Student: The target is a leucine-rich repeat domain-containing protein from Bacillaceae. Its sequence is: MILSLVNPKMLFVHELRVEDLSIISSLKDVEVLALEWNTKAQSLWDLSKNTFLKSLSITDFSKLNDIAPLKKNTGLEFLQLSGGIWNTLNINTLQPLRYLKNLTYLCLSNIKVKDESLEPISELEGLKKLEISNQFPTEEYARLSVTLPNTQCDRFAPYIFLSSPIVDKDVMVIGKRKPKLNSKVDGEKLQKYEEQFKAYQEKFIK

The starting design is a 79-residue minibinder: RRRRAFRFPFPNDSFRAVYEAFREAADSGSSSASSFARALRRRGFDVSVYYSGDAVVFVIRDKKNGELYLVLIFSSFLR

Structure prediction before any mutation:
């Protein structure tokens, strides 16, 4: 209702209690749009209507599974798709992101993707920073480390050190279902993961 | 429980200030419409507060450039 009476340049909505998001298509001037917390919507809206939109954040949309509309707004420069504290975002594929050639920042946190592929974002060469959950096969992170050499991402490695270790496990091995390890006693395992990651990277070197 | 510490990179410092004021109020657990509006006014915004059904609506104008921002908070936020 109020959205039809004003034409904001920047909109933030906390707790959006609707299943049908089509009213958002009427926002002709919006450049930054942040929507947090929706328990009803399974899909987005016609994003082609938001012709000035550059920054989009969708957080804690617990029933969202269809992100295909994102492909209709190739002007996006900043995108966050995130689950909430209590809910993982579950989608089938990242294929719609393939078209977002202007992205410089992408956040995919607390997210599960059914096809487990990062290939759709492997050619987004303008991407300066990627924040991403450790929920994909190791080979996918290795692919991106080769195809996106100028992108800042701490997951483009065989493992990373945790800022908050769990007991004596101070290292998270990169890859779906890979273990956490102790850097003081697991040196041989860490070396094997380093060699595995390098072998994966070799597959994508041109 | 508080939300993860992800930061959405904002292309506009004024909108970042609005979002950060909201996050600060939300994380404190004691936010009210008047306290949020006061925080925004201290940051140099003109703010009008409206109640529309189950939402609190903040119509925010950046005094420096005239840009219009809108924040909608539905009533369950304060719980």
């Amino acid at each position: 209702m109020i959205l039809s009476l004003v034409n904001p340049k920047m909109l933030f909505v906390h707790e959006l209690r609707v299943e049908d998001l089509s009213i958002i298509s009427s926002l002709k001037d919006v450049e930054v749009l942040a929507l947090e917390w929706n328990t009803k919507a399974q899909s987005l809206w016609d994003l082609s209507k938001n012709t000035f939109l550059k920054s989009l954040s969708i957080t804690d949309f617990s029933k969202l599974n269809d992100i295909a509309p994102l492909k209709k707004n190739t002007g996006l420069e900043f995108l966050q798709l995130s689950g909430g504290i209590w809910n993982t975002l579950n989608i089938n594929t990242l294929q719609p992101l393939r078209y977002l050639k202007n992205l410089t920042y992408l956040c995919l946190s607390n997210i599960k993707v059914k096809d487990e592929s990062l290939e759709p974002i492997s050619e987004l060469e303008g991407l300066k920073k990627l924040e991403i959950s450790n929920q994909f096969p190791t080979e996918e992170y290795a692919r991106l480390s080769v195809t996106l050499p100028n992108t800042q991402c701490d997951r483009f490695a065989p493992y990373i050190f945790l800022s908050s270790p769990i007991v004596d496990k101070d290292v998270m091995v990169i890859g779906k279902r890979k273990p956490k390890l102790n850097s003081k006693v697991d040196g041989e395992k860490l070396q094997k993961y380093e060699e595995q990651f390098k072998a994966y990277q070799e597959k994508f070197i041109k | 429980r508080r939300r993860r510490a992800f930061r959405f990179p904002f292309p506009n410092d004024s909108f970042r200030a609005v979002y950060e004021a909201f996050r600060e109020a939300a994380d404190s657990g004691s936010s009210s419409a008047s306290s949020f509006a006061r925080a925004l006014r201290r940051r140099g915004f003109d703010v009008s507060v409206y109640y529309s059904g189950d939402a609190v609506v903040f119509v925010i104008r950046d005094k420096k450039n005239g840009e219009l921002y809108l924040v909608l908070i539905f009533s369950s936020f304060l719980r």

Where on the target does it sit?

Tutor: Mostly on strands, including target M10 to H14, V32, E36, S55 to S57 and Q80. The binder meets them with its opening loop, first helix and third strand. All the structures and binding outcomes we discuss are computed, not measured. Each variant is made from the parent, meaning the best design so far.

Student: Binder R1 has no lasting contact, while F15, in the first helix, lies against target M10, L11, F12 and V32. How does R1N/F15W affect recognition of the target?

Tutor: Predicted recognition suffers, so the parent stays. N1 reaches target I85 and W15 keeps the same partners, but binder N12 leaves target M10. The larger ring may crowd this patch, though either mutation could be responsible.

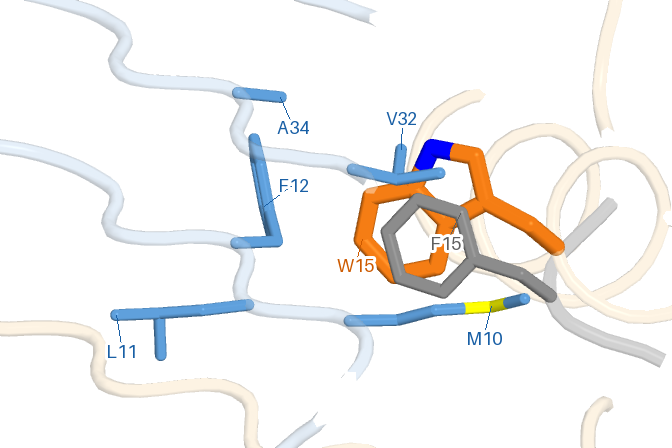
F15W beside target M10, L11, F12 and V32, with the old side chain gray, the new one orange and target residues blue. Dashes in these pictures mark polar contacts in a single prediction; the discussion ignores those that don't recur across predictions.

Student: Binder R3, in the opening loop, has no regular partner. After R3K, does the binder attach better?

Tutor: No, it is predicted to attach about as before, and the mutation is not kept. K3 only grazes target I85. Exchanging positive side chains at the fringe probably changes little.

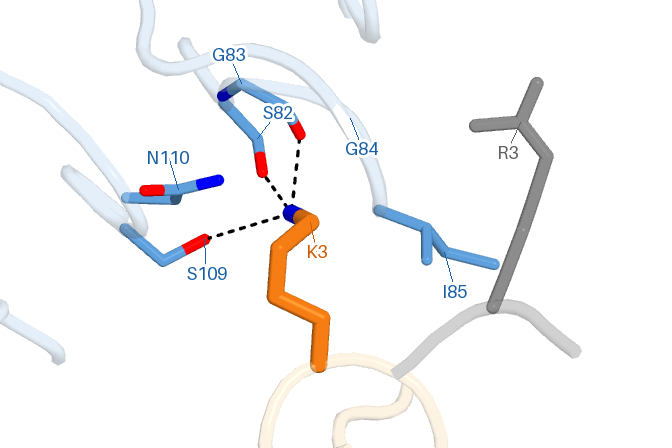
R3K near target G83, G84 and I85.

Student: In the same loop, P11 brushes target V32 and S55. Does R3E/P11F weaken or strengthen binding?

Tutor: It weakens predicted binding and is dropped. E3 still has no steady partner, while F11 rests on target V32. The charge reversal or the loss of proline's rigidity might cost something, but the contacts don't settle it.

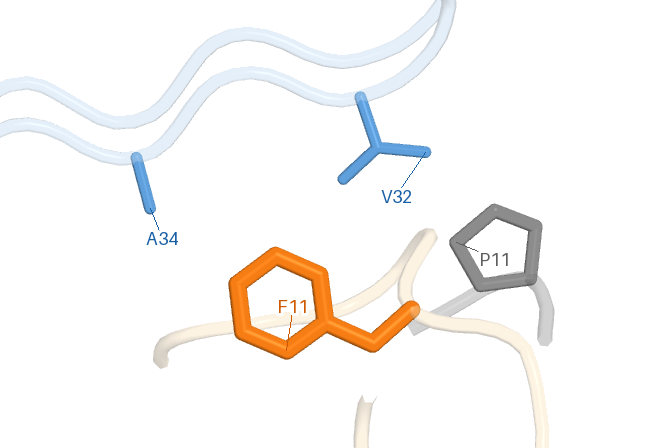
P11F beside target V32 and A34.

Student: Binder F6, in that loop, touches target E131. L70, in the third strand, nestles against target V6, P8 and L11, with backbone hydrogen bonds to M10 and F12. Is F6V/L70D favourable or unfavourable?

Tutor: Unfavourable in the prediction, so the parent stands. V6 only skims target T59 and Q80. D70 loses those backbone bonds, barely reaching target K9 and M10, and the binder shifts. A charge probably suits this hydrophobic patch poorly, although F6V may contribute.

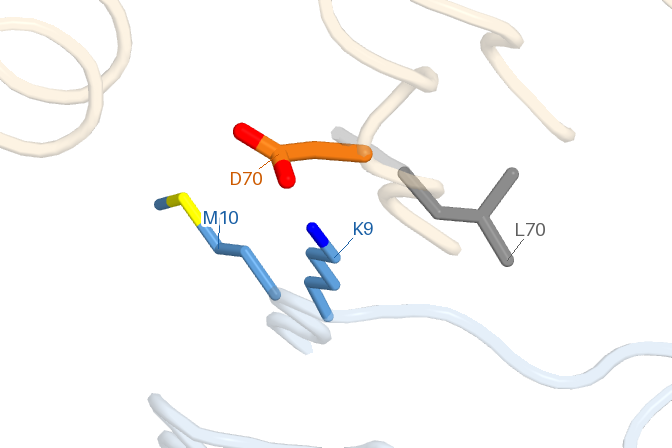
L70D near target K9 and M10.

Student: Binder A26, in the first helix, has no stable contact. L68, in the third strand, touches target P8 and pairs with the backbone of K9. Does A26V/L68F improve complementarity?

Tutor: Yes, predicted binding improves, and this becomes the parent. Neither new residue holds a steady target contact, but binder L72 now meets target L3, and binder F74 meets target L16. The benefit may be indirect, through how the strand is seated, and neither mutation can be credited alone.

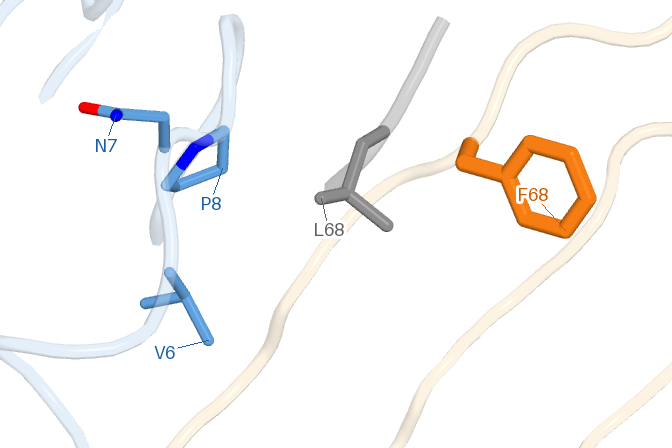
L68F near target V6, N7 and P8.

Student: Binder F22, in the first helix, leans on target F12 and H14. With F22Y, is binding tightened or loosened?

Tutor: Greatly loosened, by the look of the model, so F22 stays. Y22 keeps both partners and adds hydrogen bonds to target H14 and E36. Yet binder F8, F15 and L70 lose target Q80, L11 and V6, respectively. Accommodating the hydroxyl may disturb packing worth more than the new bonds.

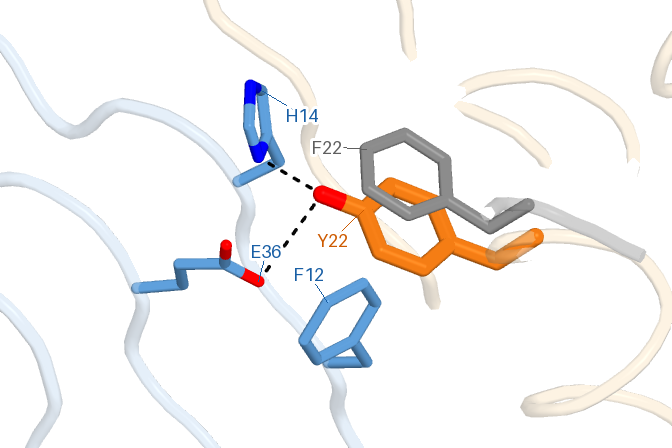
F22Y beside target F12, H14 and E36.

Student: Binder S76, in the closing loop, hydrogen-bonds to target E15 through both backbone and side chain. What does S76T do to recognition?

Tutor: Predicted recognition looks essentially the same, and the parent is retained. T76 has no persistent contact, which suggests that those hydrogen bonds contribute little, perhaps because water can replace them.

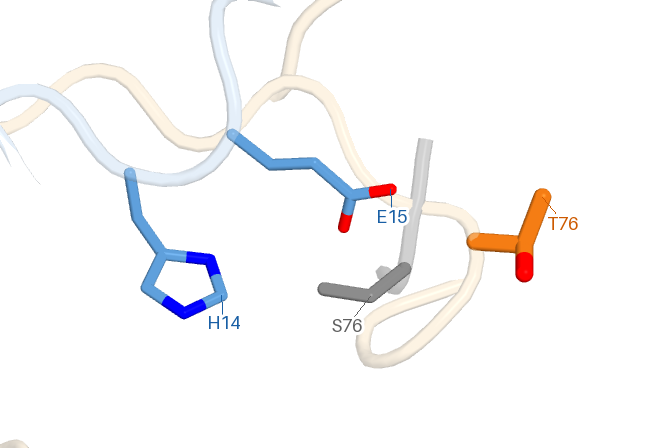
S76T near target H14 and E15.

Student: Binder F15 still sits among target M10, L11, F12 and V32, and Y19, a helical turn along, touches target F12. Does the binder attach better after F15Y/Y19F?

Tutor: No, it is predicted to attach far less well, and neither mutation is kept. F19 still touches target F12, but Y15 retains only M10, and the binder moves. A hydroxyl may be unwelcome in that nonpolar patch, though removing the one at position 19 could also matter.

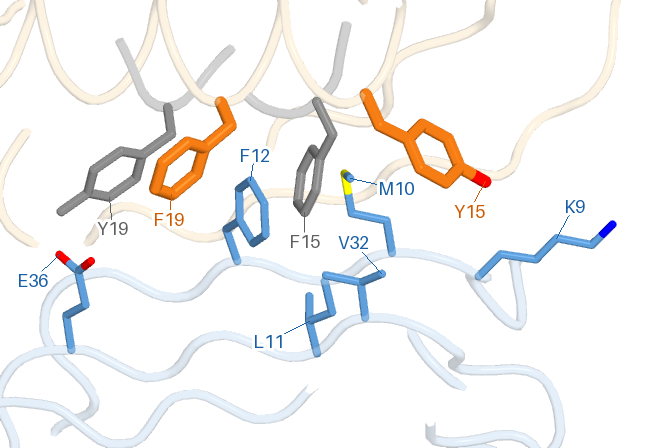
F15Y/Y19F with target M10, L11, F12, V32 and E36.

Student: Binder L70 still contacts target V6, P8 and L11 and pairs with M10 and F12. Does L70Y weaken or strengthen binding?

Tutor: It weakens computed binding, so leucine stays. Y70 preserves the backbone bonds and the contacts with target V6 and P8, but loses L11. Binder D54 and E67 gain salt bridges to target R17 and K9, without making up the difference. Leucine's branched shape probably fits here better than a long, flat ring.

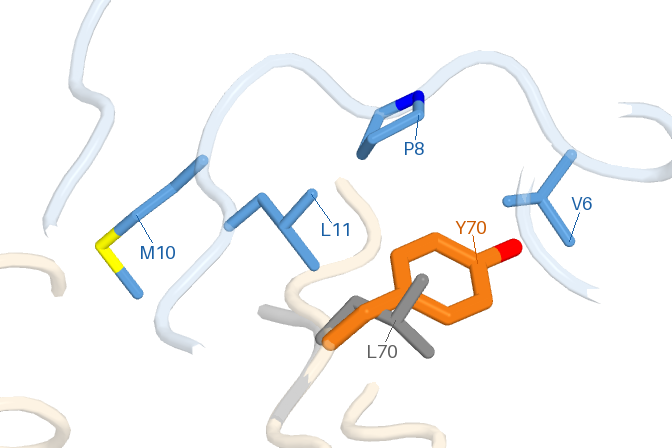
L70Y beside target V6, P8, M10 and L11.

Student: Next to that leucine, binder Y69 rests on target M10. Is Y69Q/L70P favourable or unfavourable for binding?

Tutor: Strongly unfavourable, the prediction says, and it is discarded. Q69 hardly reaches target M10, and P70 keeps only the backbone bond to M10. The binder slips, with its V71 and L72 leaving target F12 and V13 for M10 and P8. Proline has no amide hydrogen to donate, so it plausibly disrupts the strand pairing, although its effect is not separated from that of Y69Q.

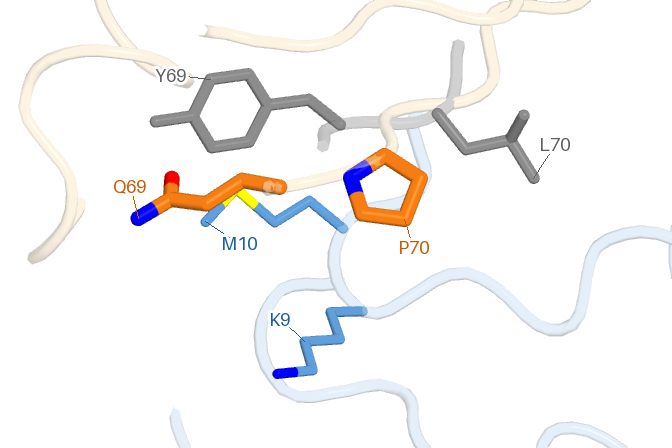
Y69Q/L70P near target K9 and M10.

Student: Just past the third strand, binder F74 lies against target V13, E15 and L16, with a backbone bond to H14. Does F74H improve complementarity?

Tutor: No, modelled binding worsens sharply, so F74 remains. H74 touches target E15 and R17 and hydrogen-bonds to R17, but gives up V13, L16 and the backbone bond. The larger, nonpolar ring seems to secure this end of the strand in a way histidine cannot.

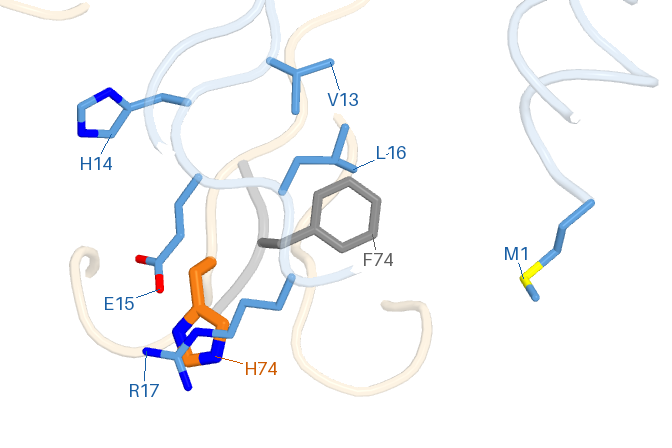
F74H among target V13, H14, E15, L16 and R17.

Student: Binder R23, in the first helix, forms a salt bridge with target E36. L72, in the third strand, touches target L3 and V13 and pairs with F12 and H14. With R23K/L72I, is binding tightened or loosened?

Tutor: Loosened, going by the prediction, and the parent stays. K23 loses the bridge. I72 keeps the backbone bonds and target V13, but trades L3 for L11. Lysine's shorter reach or isoleucine's different branching could each explain it.

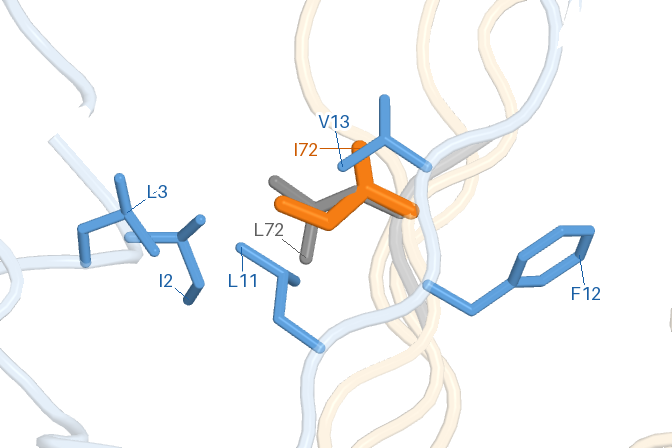
L72I among target I2, L3, L11, F12 and V13.

Student: In the parent's opening loop, R7 only brushes target Q80 and Y105. How does R7K affect recognition?

Tutor: Predicted recognition improves, making this the new parent. K7 makes a backbone hydrogen bond to target Y105, and binder S52 and L72 both gain target I2. Lysine may let the loop settle better. However, arginine makes that same bond in the starting design, so the explanation is incomplete.

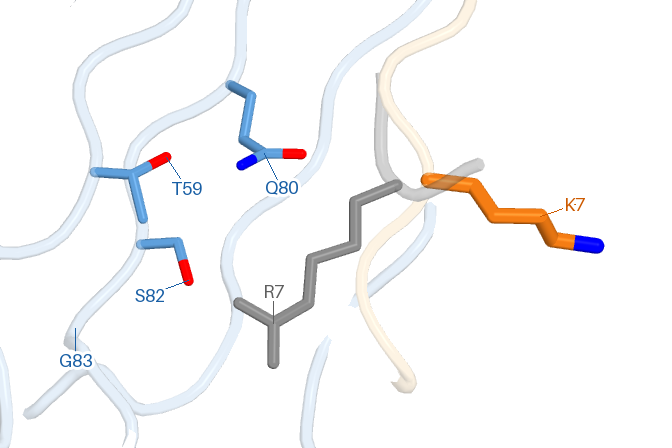
R7K near target T59, Q80, S82 and G83.

Student: In that loop, F6 now rests on target Q80, and P11 on target V32. After F6T/P11Q, does the binder attach better?

Tutor: No, it is expected to attach much less well, so both mutations are dropped. T6 merely grazes target E36 and Q80, and Q11 grazes E77. Binder S52 and L72 also lose target I2. The loop may need aromatic bulk, proline's stiffness or both.

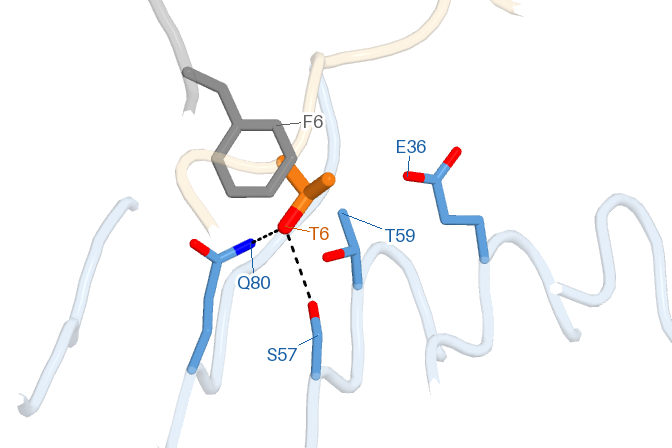
F6T near target E36, S57, T59 and Q80.

Student: Binder F22 still contacts target F12 and H14. On this parent, does F22Y weaken or strengthen binding?

Tutor: It again weakens predicted binding greatly and is not kept. Y22 retains both partners and hydrogen-bonds to target H14, but the binder shifts, and its F8, F10 and F15 lose target Q80, V32 and L11, respectively. A similar result on both parents supports the idea that the hydroxyl upsets packing elsewhere.

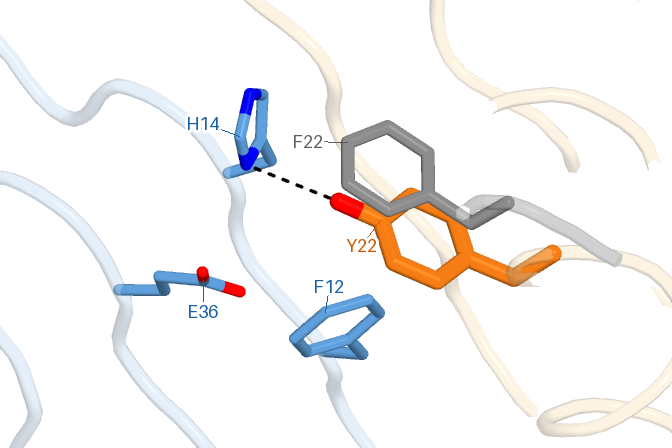
F22Y with target F12, H14 and E36.

Student: Binder Y19, in the first helix, lies against target F12. Is Y19M favourable or unfavourable?

Tutor: Unfavourable for predicted binding, so tyrosine stays. M19 still touches target F12, while binder F8 loses target L56 and binder S52 loses target I2. A flexible chain may support the interface less well than tyrosine's ring, though the local contacts show no clear cause.

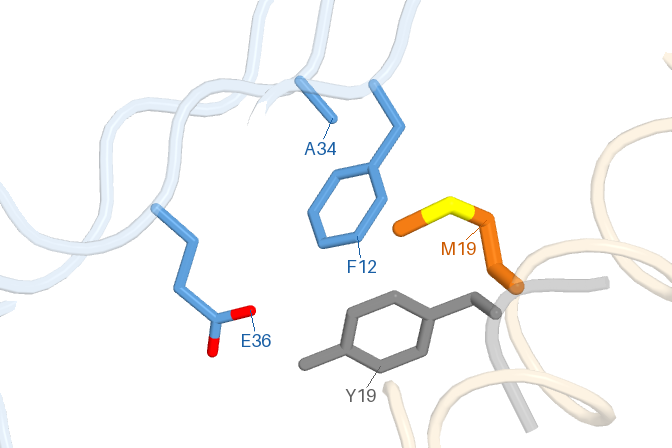
Y19M beside target F12, A34 and E36.

Student: Which design comes out best overall?

Tutor: The one carrying R7K/A26V/L68F. It is predicted to bind far better than the start, and its interface is modelled with confidence. Its sequence is: RRRRAFKFPFPNDSFRAVYEAFREAVDSGSSSASSFARALRRRGFDVSVYYSGDAVVFVIRDKKNGEFYLVLIFSSFLR

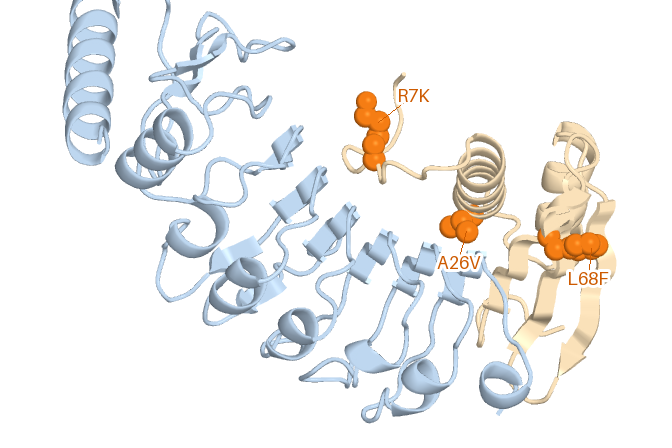
The final complex, with the target pale blue, the binder pale orange and the side chains that differ from the start as orange spheres.

Student: So what does this target want from a binder?

Tutor: The predictions favour a binder strand paired with the backbone of target M10, F12 and H14 and carrying hydrophobic side chains. That means leucine at 70 against target V6, P8 and L11, phenylalanine at 74 against V13 and L16, and probably leucine at 72 against I2, L3 and V13.

On the binder's helix, they favour aromatic rings around target F12: phenylalanine at 22, tyrosine at 19 and probably phenylalanine at 15. Arginine at 23 supplies the bridge to target E36, though its worth is not isolated. In the opening loop, they prefer lysine at 7, amid the phenylalanines and prolines that cover the neighbouring target strands. Binder V26 and F68 are favoured as a pair, despite lacking steady contacts.

They argue against a hydroxyl at 22, histidine at 74, methionine at 19 and tyrosine at 70, and probably against aspartate or proline at 70 too. Above all, they favour preserving the strand pairing and nonpolar fit over adding polar contacts at their expense.